# A minibinder for a multiubiquitin domain-containing protein

The target is a multiubiquitin domain-containing protein from an unclassified Hydrogenophaga.

Target sequence: MTAENTSAAKDSDRKQVYKITIDKVHFDVLQPLISGAALLQLAGKVPVDQFGVYIKRKGAQPERIGLDEDVDLREPGVEHFVTLPLDQTEG

Starting binder sequence: SLYRSLARRIREIIRSFDSENFREELSQAKNPREFLREIAVQFLFVLMDEGDDEEVIEDFRKLVNFLREHGMDKTADDLIRQFEALQ

In silico complex, binder last:
């Protein structure tokens, strides 16, 4: 009889808070996917094209996150990020 | 562990900055500043895990000086600021 979907239960699960650090500063993120640009904006690193953001992966070298590249915060080991400013190269 | 091996490798790279071989390799890189920035990022993760060991601090100073030598004062300044925040 009740065709009511399980949205209420999924809403409870979707209200997860993802705790991350950017340059050792703690942030709460309310969505599972976040872009490199959004990480930089969250950390106050604007304009975003003047910074790089990197993820520390367990047991691996850090990887740079593209501005339009999404990171899945649900994956284990996706918690710590660092930024560095870009120095323009004049060749 | 693999992490400790990576930390040792990044510090060996920094200690080789004075070598003729490294400097020639750097001069031939397609983007020398980006190559150095990636080294700086790797070292930041070492600092976060290793703390303020005297040898780590010496490597940090060497890295900062080398970055400035290559016109990367913004990177060097931010690296120093991040190191001071770890104290």
């Amino acid at each position: 009889m009740t065709a009511e979907n399980t949205s209420a239960a999924k809403d409870s699960d979707r209200k997860q808070v993802y705790k991350i650090t950017i340059d050792k500063v703690h942030f709460d993120v309310l969505q599972p996917l976040i872009s490199g640009a959004a990480l930089l904006q969250l950390a106050g690193k604007v304009p975003v094209d003047q910074f790089g953001v990197y993820i520390k992966r367990k047991g691996a070298q850090p990887e740079r996150i593209g501005l339009d590249e999404d990171v899945d915060l649900r994956e284990p080991g996706v918690e710590h990020f660092v930024t560095l400013p870009l120095d323009q190269t004049e060749g | 562990s693999l992490y400790r091996s990576l930390a040792r490798r990044i510090r060996e790279i920094i200690r080789s900055f004075d070598s003729e071989n490294f400097r020639e390799e750097l001069s031939q890189a397609k983007n020398p500043r980006e190559f150095l920035r990636e080294i700086a990022v790797q070292f930041l993760f070492v600092l976060m895990d290793e703390g303020d060991d005297e040898e780590v601090i010496e490597d940090f100073r060497k890295l900062v000086n080398f970055l400035r030598e290559h016109g990367m004062d913004k990177t060097a300044d931010d690296l120093i600021r991040q190191f001071e925040a770890l104290q």

None of these binders has been made or assayed; all structures and binding outcomes are computed.

Variant 1. The binder receives arginine in place of Phe45, arginine in place of Met72 and lysine in place of Thr75. Phe45 rests against target Ile55, Lys56, Pro62 and Val82, Met72 touches target Asp87, and Thr75 hydrogen-bonds to target Pro85 and Asp87. Compared with the starting design, the variant shows a large loss of predicted affinity. It cannot be placed reliably on the target. Three long cations may disrupt both packing and hydrogen bonding, though no single mutation can be blamed.

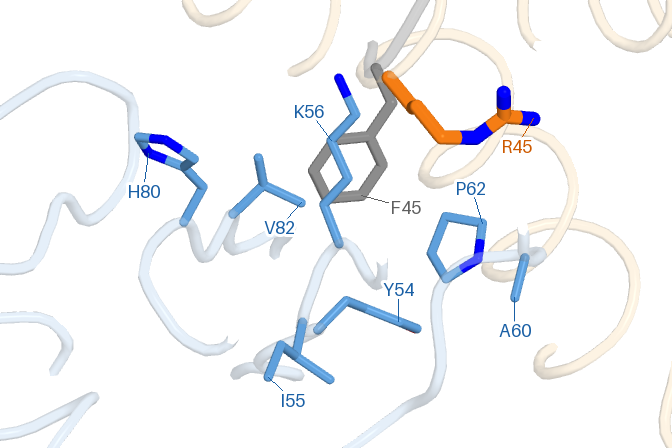
Arginine (orange) in place of Phe45 (gray), overlaid on the earlier pose, with target residues including Lys56, Pro62 and Val82 in blue. These views use one predicted model apiece and draw its polar contacts as dashes; a bond that most other predictions lack is treated as absent in the text.

Variant 2. Leucine goes in place of binder Asp78, which lies in helix 5 against target Pro85. One would expect this variant to bind more weakly than the starting design. Its binding mode is uncertain, but the site may suit a bulky nonpolar group poorly.

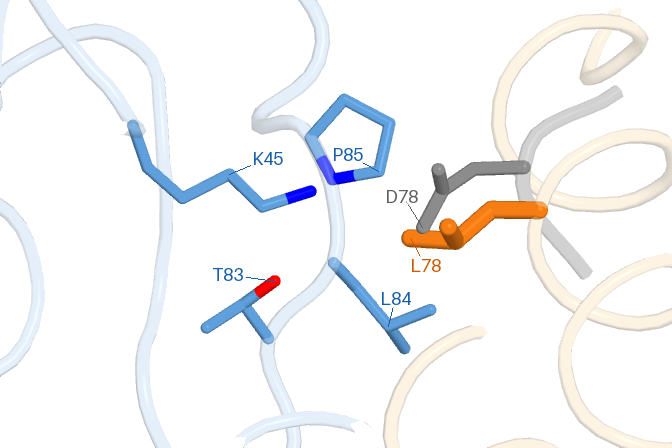
Leucine in place of Asp78, near target Leu84 and Pro85.

Variant 3. Leucine stands in place of binder Phe45, the helix 3 residue covering target Ile55, Lys56, Pro62 and Val82. The mutation is predicted to leave the binder about as potent as the starting design, and is not kept. Leucine reaches all these partners except Ile55, suggesting that nonpolar contact matters more here than aromaticity.

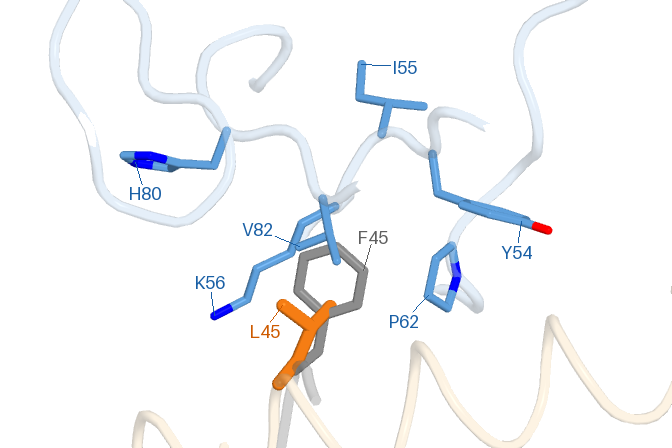
Leucine in place of Phe45, near target Lys56, Pro62 and Val82.

Variant 4. The binder carries tryptophan in place of Val41, which sits in helix 3 among target Tyr54, Pro62 and Leu84. In comparison to the starting design, it shows a large loss of computed affinity. No dependable complex emerges, probably because the indole is too big for the space valine occupies.

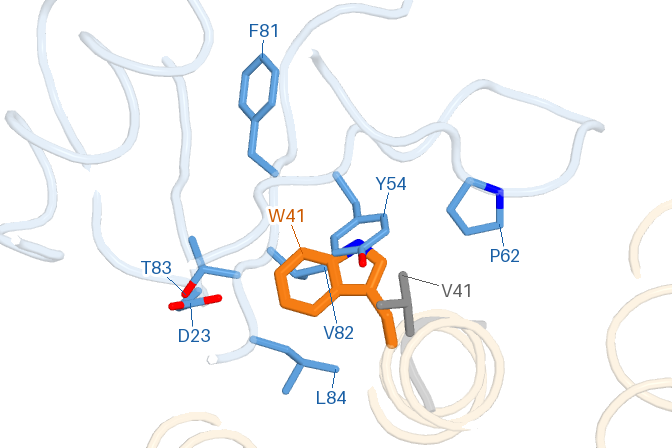
Tryptophan in place of Val41, overlaid on the earlier pose beside target Tyr54, Pro62 and Leu84.

Variant 5. Serine goes in place of binder Asp78, the neighbour of target Pro85. One would expect this variant to bind more tightly than the starting design, and it becomes the best design so far. Serine keeps the proline contact, while binder Asp49 loses its salt bridge to target Lys56. Given the result with leucine, the position seems to prefer a small, neutral, polar group.

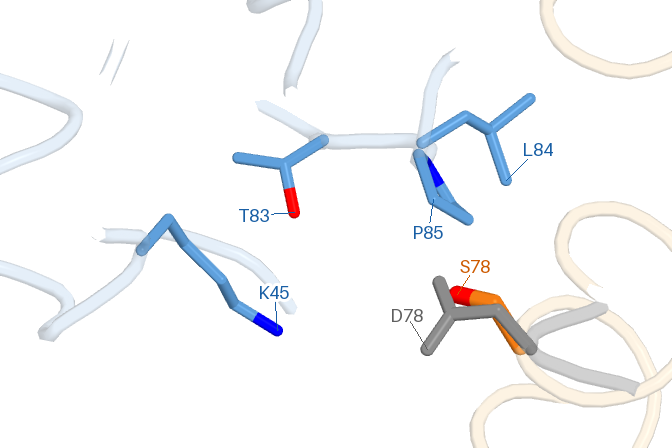
Serine in place of Asp78, near target Leu84 and Pro85.

Variant 6. Tryptophan in place of Val41, whose original partners are target Tyr54, Pro62 and Leu84, is now tried in the Ser78 binder. The mutation is predicted to render it far less potent than the best design so far. Again the complex is ill defined, consistent with crowding that the serine does not relieve.

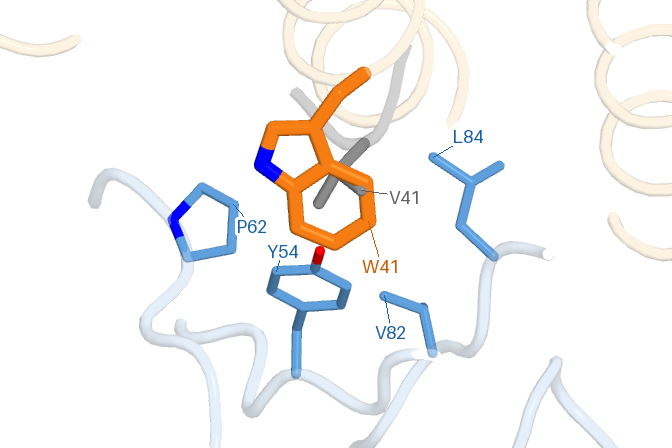
Tryptophan in place of Val41, near target Tyr54, Val82 and Leu84.

Variant 7. The binder has asparagine in place of Leu44, a helix 3 residue touching target Val82 and Leu84. Against the best design so far, it shows a large loss of predicted affinity. Its position on the target is unresolved. A short polar amide is probably a poor partner for these aliphatic side chains.

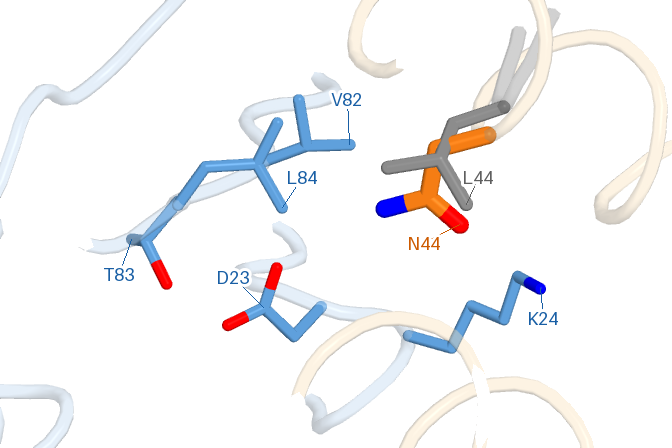
Asparagine in place of Leu44, near target Val82 and Leu84.

Variant 8. The binder takes isoleucine in place of Leu6, tryptophan in place of Arg33 and histidine in place of Phe45. Leu6 grazes target Gln61, Arg33 hydrogen-bonds to the backbone of target Asp87, and Phe45 covers target Ile55, Lys56, Pro62 and Val82. One would expect weaker binding than with the best design so far. Ile6 still grazes target Gln61 and Trp33 meets target Gln88, but His45 only brushes target Lys56, and binder Leu44 parts from target Leu84. Lost nonpolar contact is a plausible cause, although the mutations' effects cannot be separated.

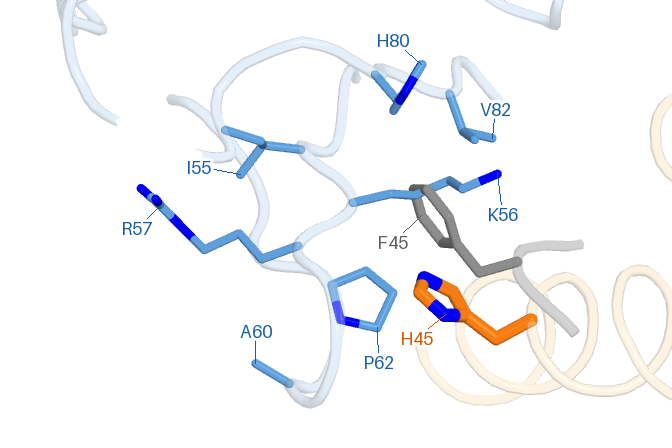
Histidine in place of Phe45, near target Lys56, Pro62 and Val82.

Variant 9. Methionine stands in place of binder Glu38, a helix 3 residue with no lasting target contact. The mutation is predicted to render the binder far more potent than the best design so far, and is carried forward. Methionine lies against target Tyr54, Pro62 and Glu63, probably burying surface that glutamate leaves unused. Meanwhile, binder Arg37 escapes the like charge of target Arg64 and forms a salt bridge with target Asp87, and binder Val41 loses touch with target Leu84.

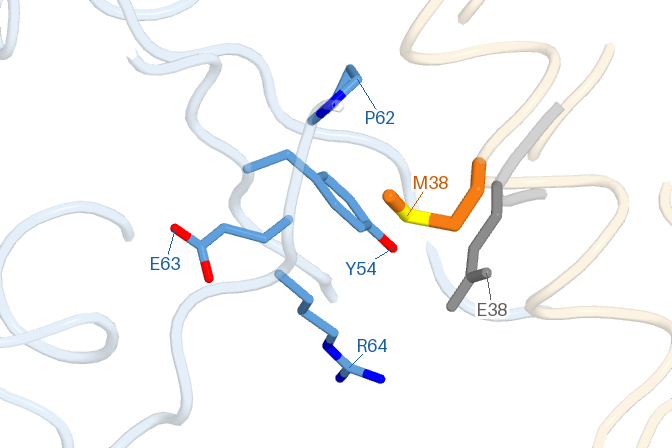
Methionine in place of Glu38, near target Tyr54, Pro62 and Glu63.

Variant 10. Binder helix 3 receives leucine in place of Arg33, tryptophan in place of Glu34 and aspartate in place of Arg37. Arg33 touches target Glu90, while Glu34 hydrogen-bonds to target Tyr54 and pairs with target Arg64. Arg37 spans target Tyr54, Leu84 and Leu86, and bonds to the target's Pro85 backbone and Asp87 carboxylate. Compared with the best design so far, the variant shows a large loss of modelled affinity. No trustworthy arrangement is found. The combined removal of polar partners, including a charge reversal near target Asp87, is a likely reason.

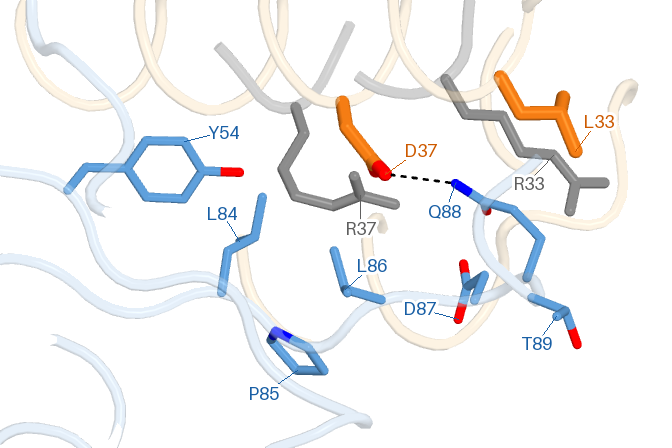
Aspartate in place of Arg37 and leucine in place of Arg33, near target Tyr54, Leu86 and Asp87.

Variant 11. The binder carries leucine in place of Met72, leucine in place of Gln82 and phenylalanine in place of Leu86. The old residues touch target Asp87, Asp23 and Lys24, respectively, and Gln82 also hydrogen-bonds to the backbone of target Thr83. One would expect this variant to bind more tightly than the best design so far, and all three mutations are kept. The leucines retain their neighbours, and Phe86 covers both target Asp23 and Lys24. Broader nonpolar contact may outweigh the loss of the Thr83 bond and of binder Arg37's salt bridge, but the credit belongs to the set.

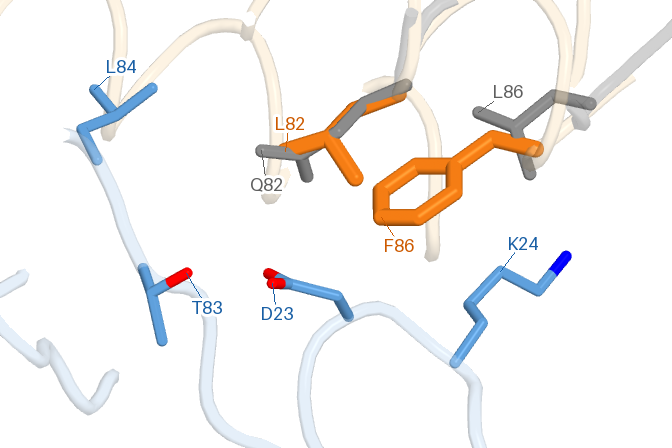
Leucine in place of Gln82 and phenylalanine in place of binder Leu86, near target Asp23 and Lys24.

Variant 12. Tyrosine goes in place of binder Met38, which now contacts target Tyr54 and Pro62. The mutation is predicted to render the binder less potent than the best design so far. Tyrosine touches target Pro62 and hydrogen-bonds to its backbone, but misses target Tyr54. A flexible chain apparently fits this surface better than a rigid ring.

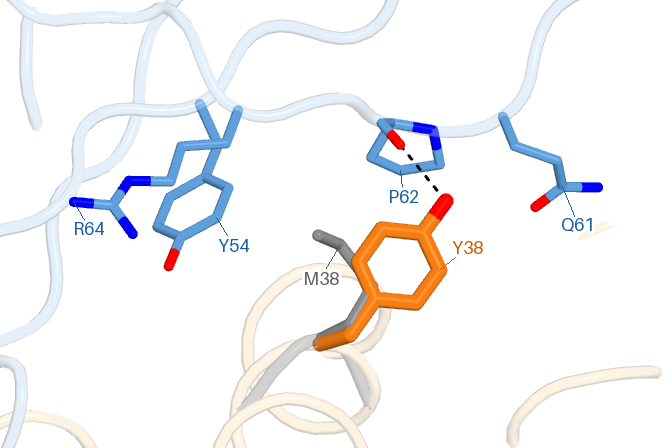
Tyrosine in place of Met38, near target Tyr54 and Pro62.

Variant 13. The binder has arginine in place of Val41, which now leans on target Tyr54. In comparison to the best design so far, it shows a large loss of predicted affinity. No clear binding mode remains. As with tryptophan, size is the probable obstacle, perhaps compounded by a buried charge.

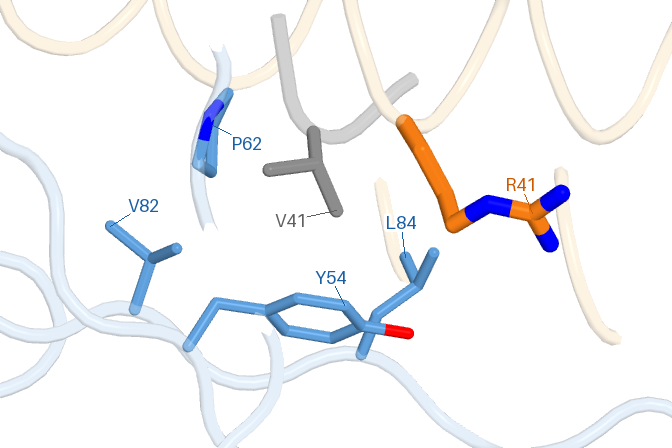
Arginine in place of Val41, near target Tyr54, Pro62 and Leu84.

Variant 14. Glutamate stands in place of binder Asp49, which at this stage has no consistent target partner. One would expect this variant to bind about as tightly as the best design so far, and it is not adopted. Glutamate finds no partner either, which probably explains the indifference.

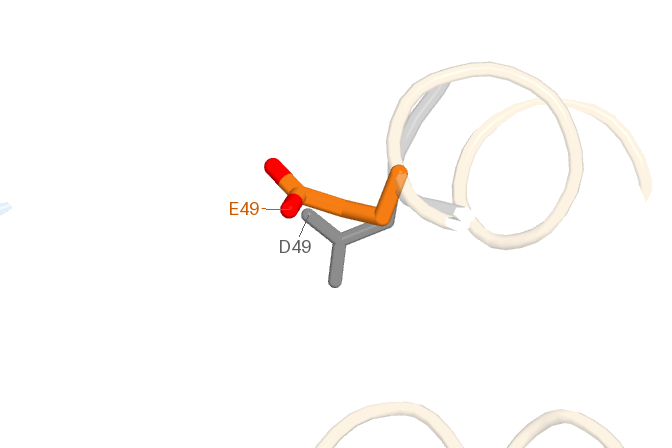
Glutamate in place of Asp49, with no target residue near enough to show.

Variant 15. Asparagine goes in place of binder Asp73, whose backbone hydrogen-bonds to target Asp87. The mutation is predicted to leave the binder about as potent as the best design so far, and is not retained. The bond persists, presumably because it does not depend on the side chain.

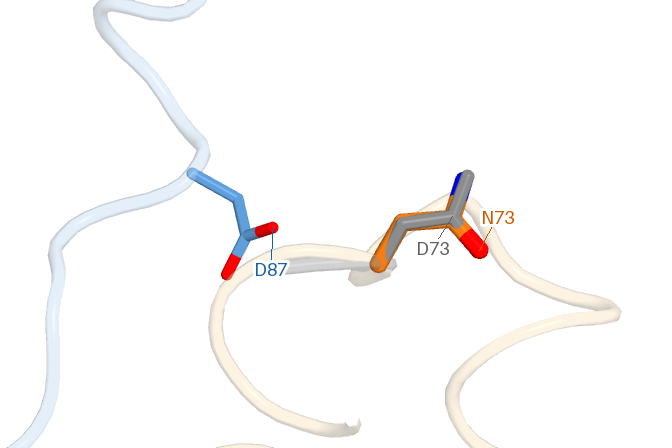
Asparagine in place of Asp73, near target Asp87.

Variant 16. The binder takes histidine in place of Arg37, leucine in place of Phe45 and tryptophan in place of Phe86. Arg37 engages target Tyr54 and Leu84 through Leu86; Phe45 meets target Tyr54, Ile55, Lys56, Pro62 and Val82; and Phe86 covers target Asp23 and Lys24. Against the best design so far, the variant shows a large loss of computed affinity. The complex is too uncertain for contacts to explain this. Leu45 is tolerated in variant 3, so suspicion falls on the other mutations or on the combination.

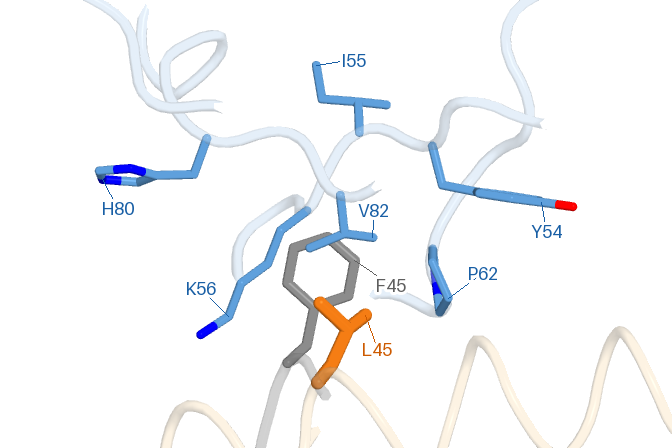
Leucine in place of Phe45, near target Tyr54, Lys56 and Val82.

Variant 17. Glutamate stands in place of binder Lys74, which touches target Pro85 and Asp87 and hydrogen-bonds to the latter through its own backbone. One would expect binding about as tight as with the best design so far, and the mutation is not kept. These contacts survive despite the like charge of target Asp87, and binder Leu2 newly touches target Gly59. Charge seems to matter little at this position.

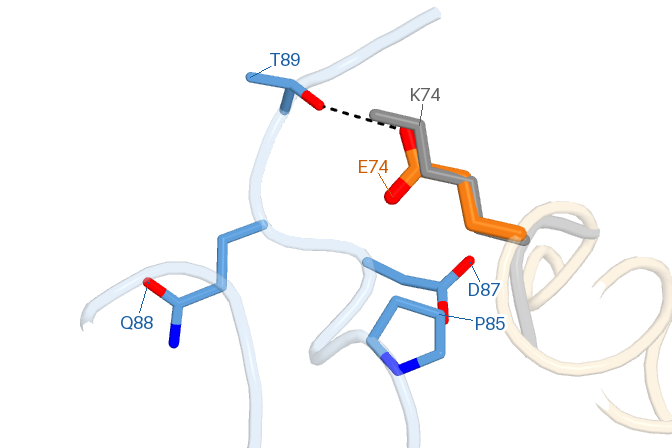
Glutamate in place of Lys74, near target Pro85 and Asp87.

The best design overall is variant 11, which carries Met38, Leu72, Ser78, Leu82 and Phe86 and is predicted to bind far better than the starting design, through a well-defined interface.

Final binder sequence: SLYRSLARRIREIIRSFDSENFREELSQAKNPREFLRMIAVQFLFVLMDEGDDEEVIEDFRKLVNFLREHGLDKTADSLIRLFEAFQ

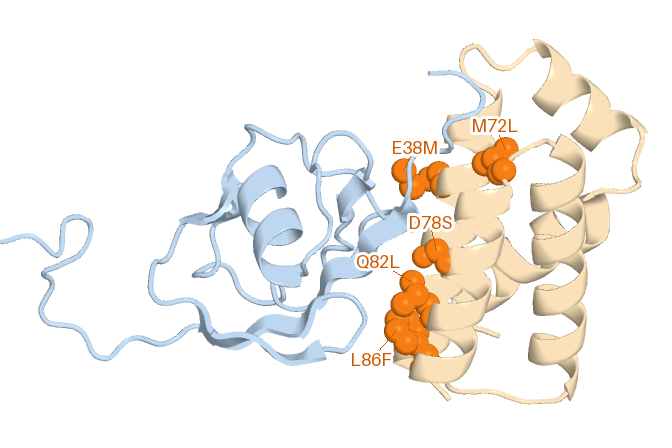
The final complex, with the target pale blue, the binder pale orange and the mutated side chains as orange spheres.

The predictions favor a binder whose helix 3 presents a fitted nonpolar face to target Tyr54, Pro62, Val82 and Leu84. That means flexible methionine at binder position 38, compact valine at 41, leucine at 44 and phenylalanine at 45, where leucine also serves in the starting design. Binder Arg37 adds both packing and a hydrogen bond to the target backbone, though it is never mutated alone.

On binder helix 5, the favored design holds target Asp87 through the backbone of positions 73 to 75 and the Thr75 hydroxyl, and sets a small serine at 78 against target Pro85. Binder Leu72, Leu82 and Phe86 are favored as a group, while the mutations tried at 49, 73 and 74 make little difference. The predictions argue against bulk at binder position 41, a polar group at 44, tyrosine or glutamate at 38, leucine at 78, and replacing Arg33, Glu34 and Arg37 together.